# Lecture Notes: Reworking an Antibody Fv Against an HTH Domain-Containing Protein

The target is an HTH domain-containing protein from Sphingobacteriaceae.

Target sequence: MRSKINLYESLDYLISSSSTGTRKELANKFGVSERTISRYLEMMNENGAAIRYNRLKRSFCYQKPGRFIVALEFRPSI

Starting design, VH and VL, each chain numbered sequentially from its first residue: VH: QVQLQQSGAELVRPGASVTLSCKASGYEFTDYNIHWVKQTPVHGLEWIGTIFPFFDKAAYNQKFKGKAILTAGKSSSTAYMELRSLTSEDSAVYYCTGYIPSEAYWGQGTLVTVSA VL: DVVMTQTPLSLPVSLGDQASISCRSSQSLLYYNNIYFLHWYLQKPGQSPNLLIYKASNRASGVPDRFSGSGSGTDFTLKISRVEAEDLGVYFCSQVLQYPFTFGGGTKLEIK

In silico complex, binder last:
């Protein structure tokens, strides 16, 4: 069973490495609904993560360099 | 039923600080962000920042960094915004709002008046 | 910052008219597939803003079907097929994709 914290950490890793796939593929990977994936991604964006889907990479990606630390604040790379 | 209930109007002097509150009910408070919005006739509606009670962490519009401090009390299901070093430009109506889960809920607004 | 530009600033109408309000963003609001993080709000006099349309085209709960949203990319439209007295107030668009989130300047719908 994944905790809510582990889900956010796994999303951050996959987003930062451009390896999420589609929303459906993420939902399948984590064993949750697509609505749940959307909620988590939207919550990250509400806190400044600036995530968009990139069709060429087939991944959700941060629009600026950085990582989403366990805290909700997006921390851009120096 | 989801409700966001804001604290009452504030009349404050320049240079002081004030803390506004937004009490949430009808949902799991820690699961959703609370946003703060400023409204003035001159600037219209402006997003100030966002608190995520689950992580007790806030994000800010750069314009409001240093002016606003967002916190949350999990046990009281209440979000707080402190406005520091008040000037007449801080006179506004302030709203809290959130998407819970797909519906938008808004507080009734808190009028802050800064006068000498 | 993403600049949101609304036109017109004021829209006088007669009851029963169709009304159309434009919102343009300085950059694309595309999030995923055909999902655009553009919301429409109505603020009636003396009230908080209320959500009308979310993600460009989806009516919020309890919003009459005379309200519709459309658009993509940077260009979005709110239409009211038959204006009623309860529809009067100021309409705002807002992008909620990229921080800082931003609002349009508003469009006042009023009886001429």
């Amino acid at each position: 069973m994944r905790s809510k914290i582990n889900l956010y950490e796994s999303l951050d890793y996959l987003i930062s490495s451009s390896s999420t796939g589609t929303r459906k593929e993420l939902a399948n990977k984590f064993g949750v609904s697509e609505r749940t994936i959307s909620r988590y991604l939207e919550m990250m964006n509400e806190n400044g993560a600036a995530i968009r889907y990139n069709r060429l990479k087939r991944s959700f990606c941060y629009q600026k360099p950085g990582r989403f630390i366990v805290a909700l604040e997006f921390r851009p790379s120096i | 039923q989801v409700q966001l209930q804001q604290s009452g109007a504030e009349l404050v002097r320049p240079g002081a600080s004030v803390t506004l509150s937004c009490k949430a009910s009808g949902y799991e408070f820690t699961d959703y962000n609370i946003h703060w919005v400023k409204q003035t006739p001159v600037h219209g509606l402006e997003w100030i920042g966002t608190i995520f009670p689950f992580f007790d962490k806030a994000a800010y519009n750069q314009k409001f960094k240093g002016k606003a401090i967002l916190t949350a009390g999990k046990s009281s299901s209440t979000a707080y915004m402190e406005l520091r070093s008040l000037t007449s430009e801080d006179s506004a109506v302030y709203y809290c709002t959130g998407y819970i889960p797909s519906e938008a809920y808004w507080g009734q607004g808190t009028l802050v008046t800064v006068s000498a | 910052d993403v600049v949101m530009t609304q036109t017109p600033l004021s829209l006088p109408v007669s009851l029963g008219d169709q009304a159309s309000i434009s919102c343009r963003s300085s950059q694309s609001l595309l999030y995923y597939n055909n999902i655009y993080f553009l919301h429409w709000y109505l603020q009636k006099p003396g009230q908080s803003p209320n959500l009308l349309i979310y993600k460009a085209s989806n009516r919020a709960s309890g919003v009459p079907d005379r309200f519709s949203g459309s658009g993509s990319g940077t260009d979005f439209t709110l239409k009211i097929s038959r204006v009623e007295a309860e529809d009067l107030g100021v309409y705002f668009c807002s992008q909620v994709l990229q921080y800082p989130f931003t609002f349009g300047g508003g469009t006042k719908l009023e009886i001429k």

The structures and binding outcomes below all came from computational prediction; none was measured in a laboratory.

## Trial 1: VH Lys57 to Arg, VL Leu30 to Tyr

Lys57 sat in CDR-H2 of VH and packed on the target's Ala71. Leu30, in CDR-L1 of VL, only grazed the target's Arg52. The two replacements were made together.

The pair was predicted to stabilize the complex, and both replacements entered the working design. The side chain of Arg57 now hydrogen-bonded to the backbone of target Ile69, while Tyr30 made light contact with Arg52 and Tyr53. Nearby, VL Tyr31 gained packing on Arg52, and VL Gln98 lost its hydrogen bond to that residue. One plausible reason is that arginine offers more hydrogen-bonding groups than lysine, though the trial did not separate the two changes.

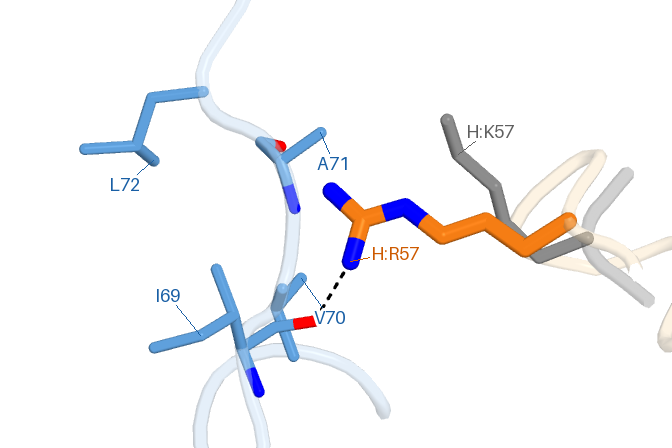
Close-up of VH Lys57 to Arg, with the old side chain in gray, the new one in orange and target residues Ile69, Val70, Ala71 and Leu72 in blue. Only one of the repeated predictions is pictured each time, with dashes for its possible hydrogen bonds; the text counts only contacts that most of the models share.

## Trial 2: VH Phe55 to Gly, VL Tyr30 to Gly

Phe55 of CDR-H2 packed on the target's Tyr8, Phe68 and Val70. VL Tyr30, introduced in the previous trial, lightly touched Arg52 and Tyr53. Glycine replaced both.

This pair was predicted to destabilize the complex by a large margin, so the working design kept both aromatics. The model could not place the variant reliably, which leaves no new contacts to interpret. Glycine has no side chain to cover a hydrophobic surface, and that probably hurt, but the loss cannot be divided between the two sites.

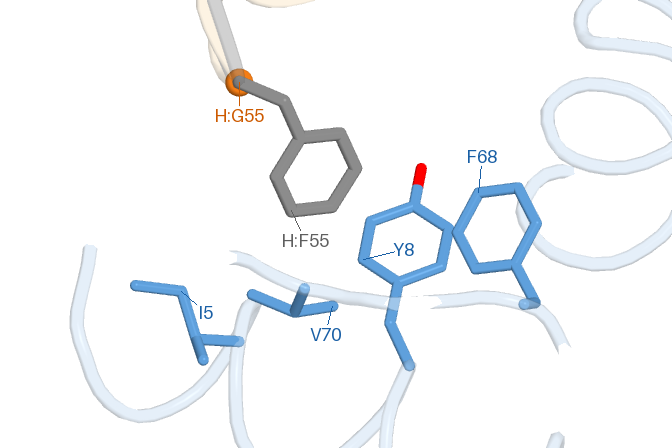
Close-up of VH Phe55 to Gly, laid onto the earlier design's pose, with target residues Ile5, Tyr8, Phe68 and Val70.

## Trial 3: VH Asn33 to Phe, VL Phe101 to Arg

Asn33, in CDR-H1 of VH, packed on target Met43 and Glu46 and hydrogen-bonded to Glu46. Phe101, in CDR-L3 of VL, packed on the same glutamate. The replacements put a bulky aromatic at the first site and a positive charge at the second.

Together they were predicted to destabilize the complex strongly, and neither was kept. No dependable pose emerged, so the new side chains' contacts are unknown. Phenylalanine cannot make the side-chain hydrogen bond that asparagine made, which may be part of the cause.

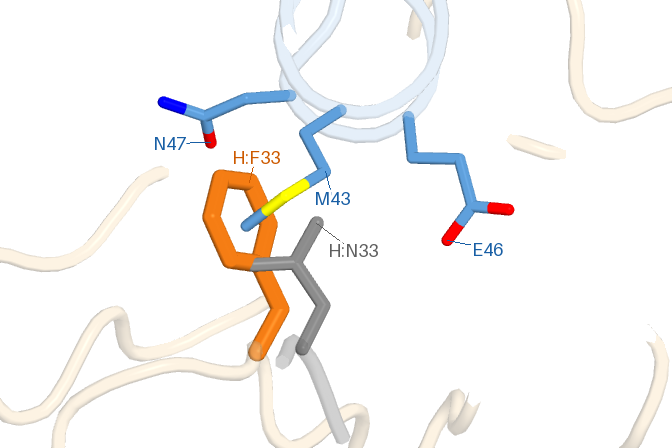
Close-up of VH Asn33 to Phe, with target residues Met43, Glu46 and Asn47.

## Trial 4: VH Phe52 to Trp, VL Tyr31 to Trp

Phe52 of CDR-H2 packed on target Met43 and Asn47. Tyr31 of CDR-L1 packed on Ile51, Arg52 and Phe60, and its backbone paired with that of Tyr53. Tryptophan replaced both.

A large gain followed: the pair was predicted to stabilize the complex, and both tryptophans joined the working design. Trp52 kept its earlier contacts and added Tyr8 and Phe68. Trp31 reached Ser38 and Leu41, kept Arg52, Phe60 and the backbone pairing, and gave up Ile51. There was a cost in CDR-H2, where Phe54 lost Lys4 and Ile5 and Phe55 lost Tyr8. The wider aromatic surface of Trp52 is a likely contributor, but the two sites changed at once.

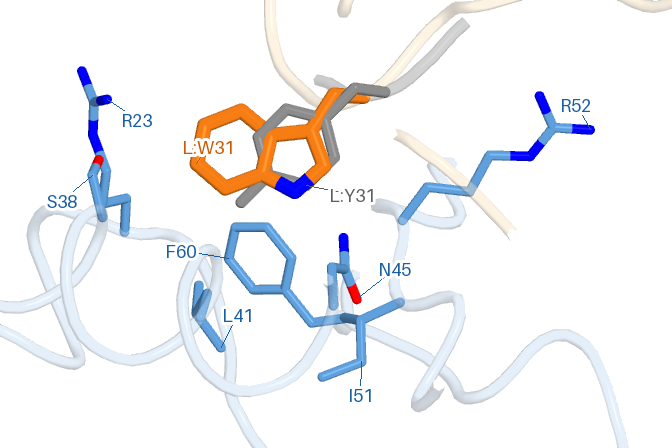
Close-up of VL Tyr31 to Trp, with target residues Arg23, Ser38, Leu41, Asn45, Ile51, Arg52 and Phe60.

## Trial 5: VH Thr50 to Asn, VL Trp31 to Ser

Thr50 of CDR-H2 lightly touched target Glu46 and Asn47. Trp31 of CDR-L1 packed on Ser38, Leu41, Arg52 and Phe60, alongside its backbone pairing with Tyr53.

The combination was predicted to destabilize the complex, and the working design stayed as it was. Asn50 did gain a side-chain hydrogen bond to the backbone of Glu46. Ser31 hydrogen-bonded to the backbone of Ile51 and kept the pairing with Tyr53, but all the packing of the tryptophan was gone. The new hydrogen bonds apparently did not repay that lost hydrophobic contact.

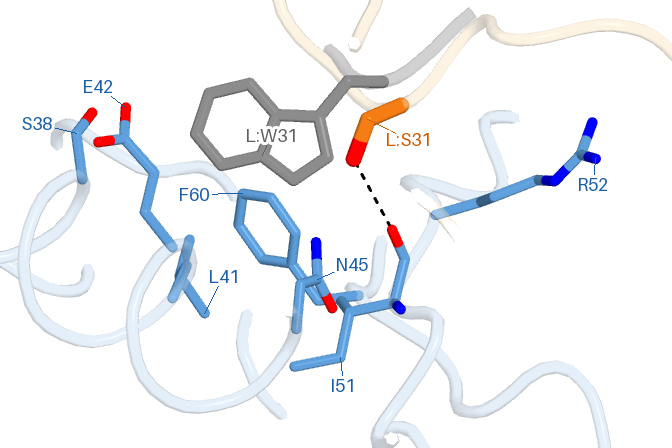
Close-up of VL Trp31 to Ser, with target residues Ser38, Leu41, Glu42, Asn45, Ile51, Arg52 and Phe60.

## Trial 6: VH Pro101 to Lys, VL Phe101 to Leu

Two residues numbered 101 changed, one in each chain. VH Pro101, in CDR-H3, brushed target Arg39; VL Phe101, in CDR-L3, packed on Glu46.

The complex was predicted to be destabilized, and both replacements were dropped. Neither new side chain held a lasting contact with the target. Lysine near Arg39 sets two positive charges close together, and leucine lacks the aromatic ring that had covered Glu46; either could have contributed.

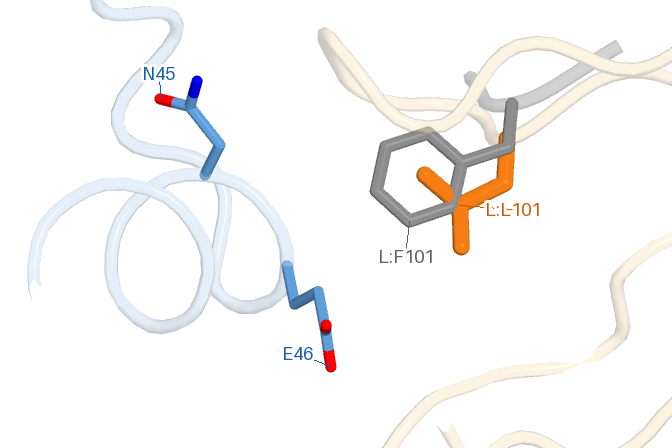
Close-up of VL Phe101 to Leu, with target residues Asn45 and Glu46.

## Trial 7: VH Trp52 to Phe, VL Tyr99 to Gln

Trp52 packed on target Tyr8, Met43, Asn47 and Phe68. Tyr99 of CDR-L3 packed on Glu46, Asn47 and Gly48, and its side chain hydrogen-bonded to the backbone of Glu46 and Gly48.

Making both replacements was predicted to destabilize the complex, so the working design retained Trp52 and Tyr99. Phe52 lost only Phe68. Gln99 kept the hydrogen bond to Glu46 and some packing on Gly48, but little else. Both new side chains offer less aromatic surface, which fits the decline, even though VH Phe54 regained Lys4 and Ile5.

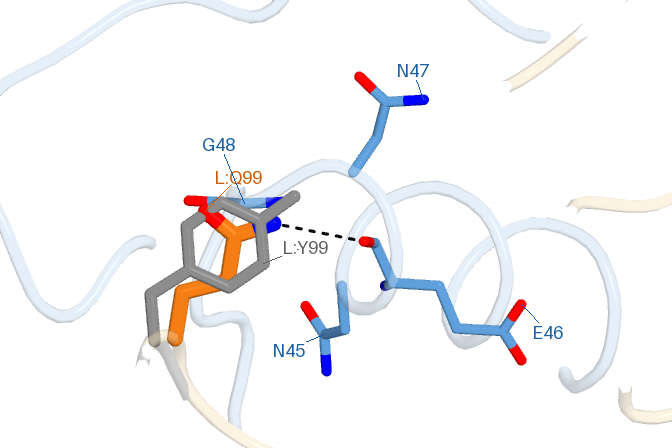
Close-up of VL Tyr99 to Gln, with target residues Asn45, Glu46, Asn47 and Gly48.

## Trial 8: VH Arg57 to Lys, VL Phe101 to Val

This trial returned VH position 57 to its original lysine. Arg57 was by now making only slight contact with target Ile69. VL Phe101 again packed on Glu46, and valine took its place.

The pair was predicted to destabilize the complex by a wide margin and was not adopted. Neither replacement kept a lasting contact, and VH Asn33 lost its hydrogen bond to Glu46. Valine is smaller than phenylalanine and has no ring, a probable handicap, yet these contact changes look modest beside so large a drop.

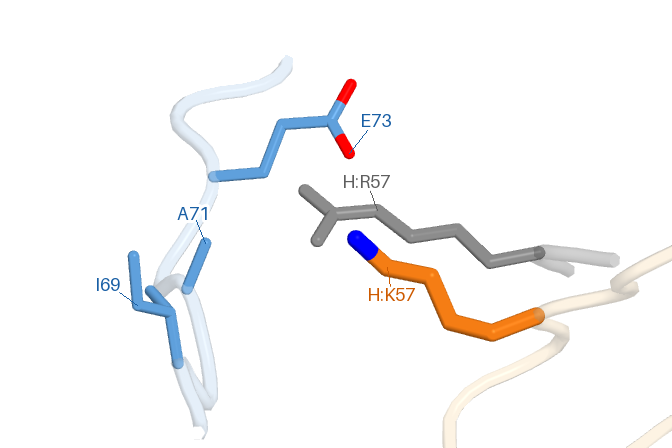
Close-up of VH Arg57 to Lys, with target residues Ile69, Ala71 and Glu73.

## Trial 9: VH Asn33 to Phe, VH Pro101 to Tyr

Both replacements fell in VH. Asn33 packed on target Met43 and hydrogen-bonded to Glu46 and Asn47, while Pro101 lightly touched Arg39.

Again a severe loss resulted: the pair was predicted to destabilize the complex, and the working design did not change. The pose was too uncertain to show what the new rings touched. Loss of the polar Asn33 side chain is a reasonable suspect, since Phe33 had also failed alongside a different partner.

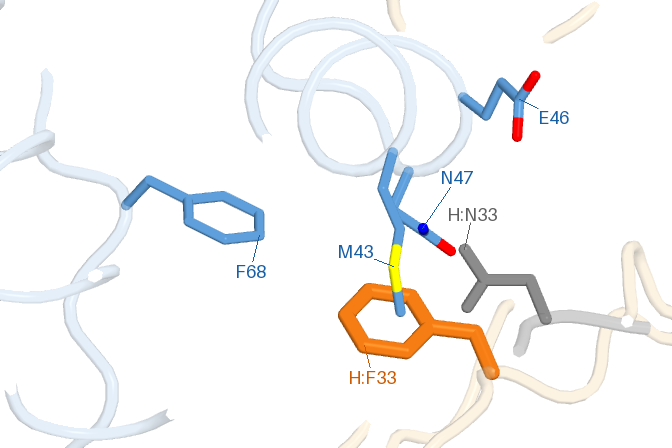
Close-up of VH Asn33 to Phe, with target residues Met43, Glu46, Asn47 and Phe68.

## Trial 10: VH Asn33 to Met, VL Leu97 to His

Asn33 had the same contacts as in the previous trial. Leu97 of CDR-L3 made faint contact with target Asn45, Ala50, Ile51 and Arg52. Methionine and histidine took their places.

The two replacements were predicted to destabilize the complex greatly, and both were set aside. Here too the predicted pose was unreliable. Methionine is flexible where phenylalanine is rigid, but it likewise cannot replace asparagine's hydrogen bonds, which may be what the two have in common.

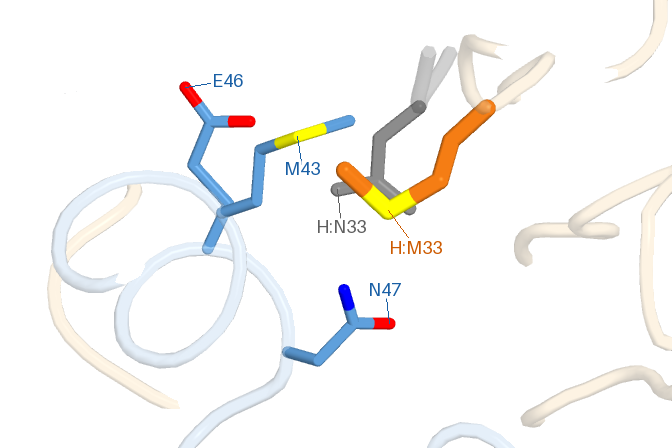
Close-up of VH Asn33 to Met, with target residues Met43, Glu46 and Asn47.

## Trial 11: VH Thr50 to Ile, VL Ser28 to Tyr

Thr50 lightly touched target Glu46 and Asn47. Ser28, in CDR-L1, used its backbone to hydrogen-bond to Arg52.

The result was a large setback, with the pair predicted to destabilize the complex, and the working design carried on without it. Ile50 packed on Glu46, and Tyr28 preserved the backbone hydrogen bond. Elsewhere, VH Asn33 lost its hydrogen bond to Asn47 and VL Tyr30 lost Arg55, while VL Phe37 gained Asn45. These shifts do not readily explain the size of the loss.

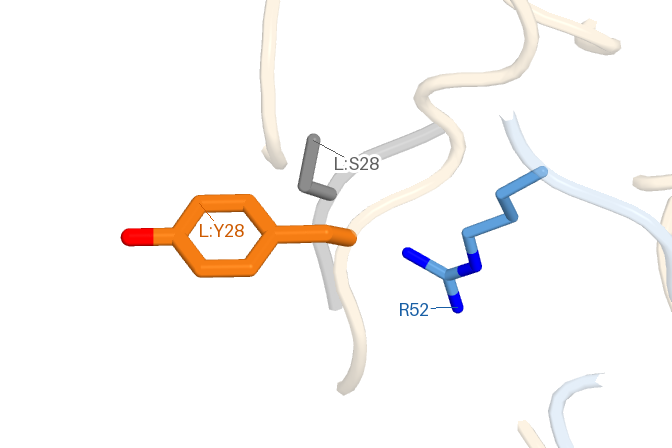
Close-up of VL Ser28 to Tyr, with target residue Arg52.

## Trial 12: VH Tyr99 to Phe, VL Trp31 to Phe

Tyr99 of CDR-H3 packed on target Glu46. VL Trp31 still packed on Ser38, Leu41, Arg52 and Phe60 and paired with Tyr53 through its backbone. Phenylalanine replaced both.

The change was predicted to stabilize the complex, and both phenylalanines were carried forward. VH Phe99 kept its packing on Glu46. VL Phe31 exchanged Ser38 for Ile51 and held its other contacts, including the backbone pairing. Trading a polar neighbor for a hydrophobic one suits a phenylalanine ring, though the gain cannot be assigned to either site.

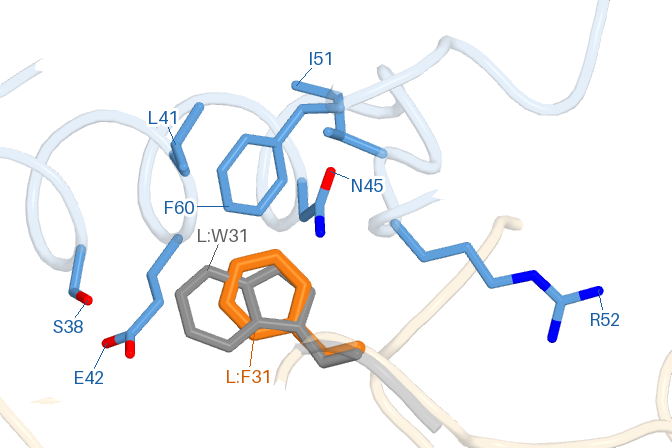
Close-up of VL Trp31 to Phe, with target residues Ser38, Leu41, Glu42, Asn45, Ile51, Arg52 and Phe60.

## Trial 13: VH Ser102 to Phe, VL Tyr99 to Arg

Ser102 of CDR-H3 had no lasting contact with the target. VL Tyr99 packed on Glu46, Asn47 and Gly48 and hydrogen-bonded to the backbone of Glu46.

The pair was predicted to destabilize the complex, and the working design kept its serine and tyrosine. Phe102 packed on Arg35, Ser38, Arg39 and Glu42, and the backbone of VH Pro101 gained a hydrogen bond to Arg39. Arg99, however, packed only on Gly48. The lost tyrosine contacts probably outweighed the gains in CDR-H3.

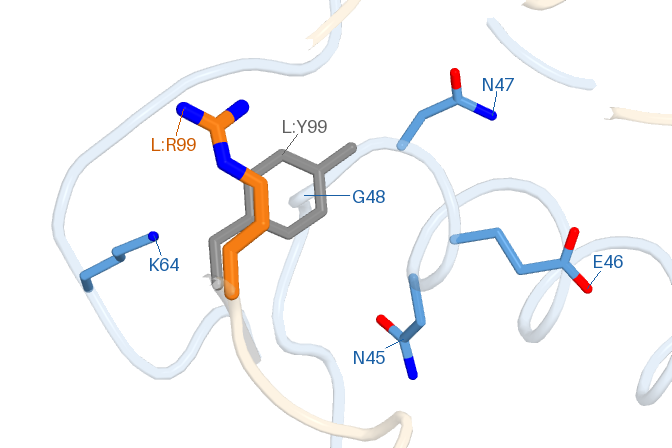
Close-up of VL Tyr99 to Arg, with target residues Asn45, Glu46, Asn47, Gly48 and Lys64.

## Trial 14: VL Phe31 to Ile, VL Phe101 to Thr

Both replacements were in VL. Phe31 packed on target Leu41, Ile51, Arg52 and Phe60 and paired with the backbone of Tyr53; Phe101 packed on Glu46.

Removing the two rings was predicted to destabilize the complex severely, so both stayed. No trustworthy pose was available to show new contacts. Isoleucine is hydrophobic but not aromatic, and threonine is small and polar, so loss of aromatic surface is the likeliest shared cause.

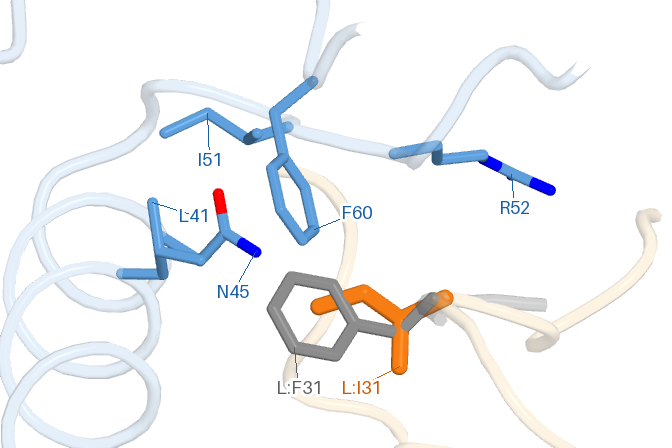
Close-up of VL Phe31 to Ile, with target residues Leu41, Asn45, Ile51, Arg52 and Phe60.

## Trial 15: VL Ser28 to Glu, VL Tyr30 to Phe

Two CDR-L1 residues changed. The backbone of Ser28 hydrogen-bonded to target Arg52, and Tyr30 packed on Tyr53.

A steep decline followed, the pair being predicted to destabilize the complex, and neither replacement was accepted. Phe30 still packed on Tyr53. Glu28 only grazed Arg52, and the backbone hydrogen bond disappeared. Despite its opposite charge, the glutamate formed no salt bridge in the model, and the lost hydrogen bond may explain part of the result.

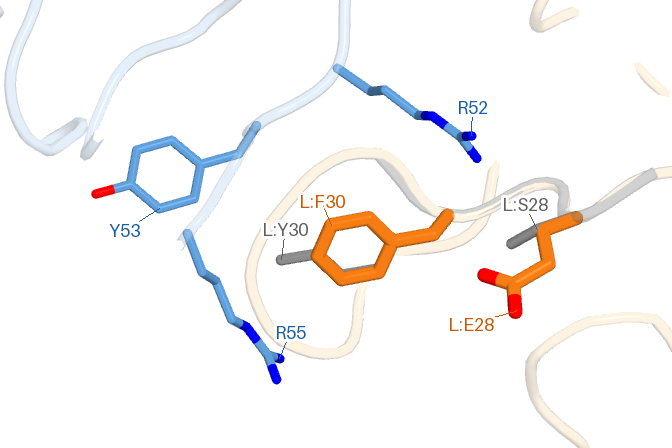
Close-up of VL Tyr30 to Phe and Ser28 to Glu, with target residues Arg52, Tyr53 and Arg55.

## Trial 16: VH Ser102 to Phe, VL Gln98 to Glu

Ser102 still lacked a lasting target contact, and Gln98 of CDR-L3 barely met Ala50.

The pair was predicted neither to stabilize nor to destabilize the complex appreciably, and the working design was left alone. Phe102 again packed on Arg35, Ser38, Arg39 and Glu42, and Glu98 formed a salt bridge with Arg52, as opposite charges allow. VH Tyr32 and the backbone of VH Pro101 also engaged Arg39. Why these added contacts brought no predicted benefit is not evident from the model.

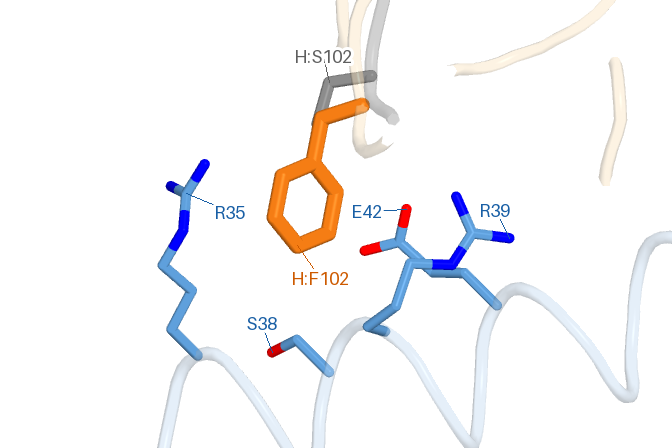
Close-up of VH Ser102 to Phe, with target residues Arg35, Ser38, Arg39 and Glu42.

## Trial 17: VH Ser102 to Phe, VL Val96 to Phe

Neither Ser102 nor Val96, which lies in CDR-L3, had a lasting contact with the target.

Stability was predicted to be essentially unchanged, and neither replacement was carried forward. Phe102 made the same contacts as before, whereas Phe96 made none that lasted. VL Gln98 gained a hydrogen bond to Arg52, but VL Phe31 lost its packing there, so gains and losses may have offset each other.

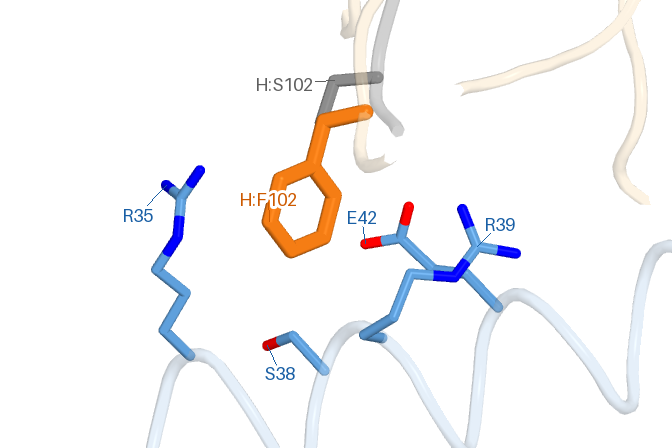
Close-up of VH Ser102 to Phe, with target residues Arg35, Ser38, Arg39 and Glu42.

## The Final Design

The best design was the one set in Trial 12. Relative to the start, it carried Trp52, Arg57 and Phe99 in VH, and Tyr30 and Phe31 in VL. Its complex was predicted to be far more stable than the starting one.

Final design, VH and VL: VH: QVQLQQSGAELVRPGASVTLSCKASGYEFTDYNIHWVKQTPVHGLEWIGTIWPFFDRAAYNQKFKGKAILTAGKSSSTAYMELRSLTSEDSAVYYCTGFIPSEAYWGQGTLVTVSA VL: DVVMTQTPLSLPVSLGDQASISCRSSQSLYFYNNIYFLHWYLQKPGQSPNLLIYKASNRASGVPDRFSGSGSGTDFTLKISRVEAEDLGVYFCSQVLQYPFTFGGGTKLEIK

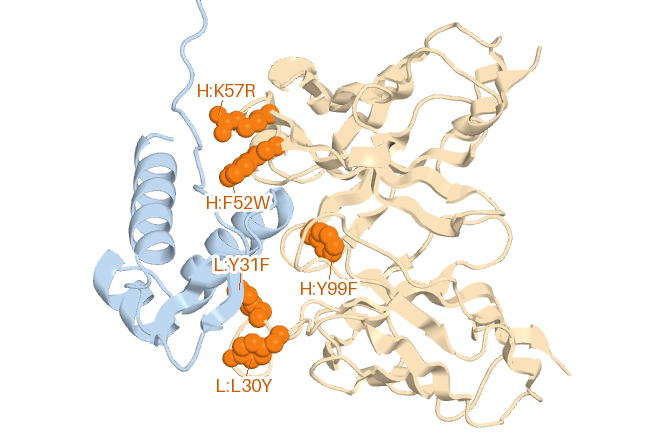
The whole final complex, with the target in pale blue, the binder in pale orange and the side chains that differ from the start as orange spheres.

## What This Target Wants from a Binder

The predictions favored aromatic side chains over the target's hydrophobic patches. At VL position 31, tryptophan and then phenylalanine appeared in improved designs, while serine and isoleucine appeared in weaker ones. At VH position 52, tryptophan was favored, with phenylalanine a step back in its one later test. VH Phe55 also appeared to matter, though it was tested only beside another change.

Around Glu46, the model favored a small polar asparagine at VH position 33: phenylalanine, tried with two different partners, and methionine all coincided with large losses. VL Tyr99 combined packing with a hydrogen bond, and neither glutamine nor arginine matched it. VL Phe101 was best left aromatic, since arginine, leucine, valine and threonine all accompanied declines.

Some lessons are weaker. Arginine was favored over lysine at VH position 57, and serine over tyrosine or glutamate at VL position 28, but always in paired trials. VH position 102 seemed tolerant: phenylalanine there added contacts without a predicted gain. The salt bridges from VH Asp31 to Lys4 and from VL Lys55 to Glu42 persisted in the final model but were never tested by replacement.

The predictions therefore advise against stripping aromatics from the packed sites, placing bulky hydrophobics at VH position 33, or counting a new contact as a gain in itself.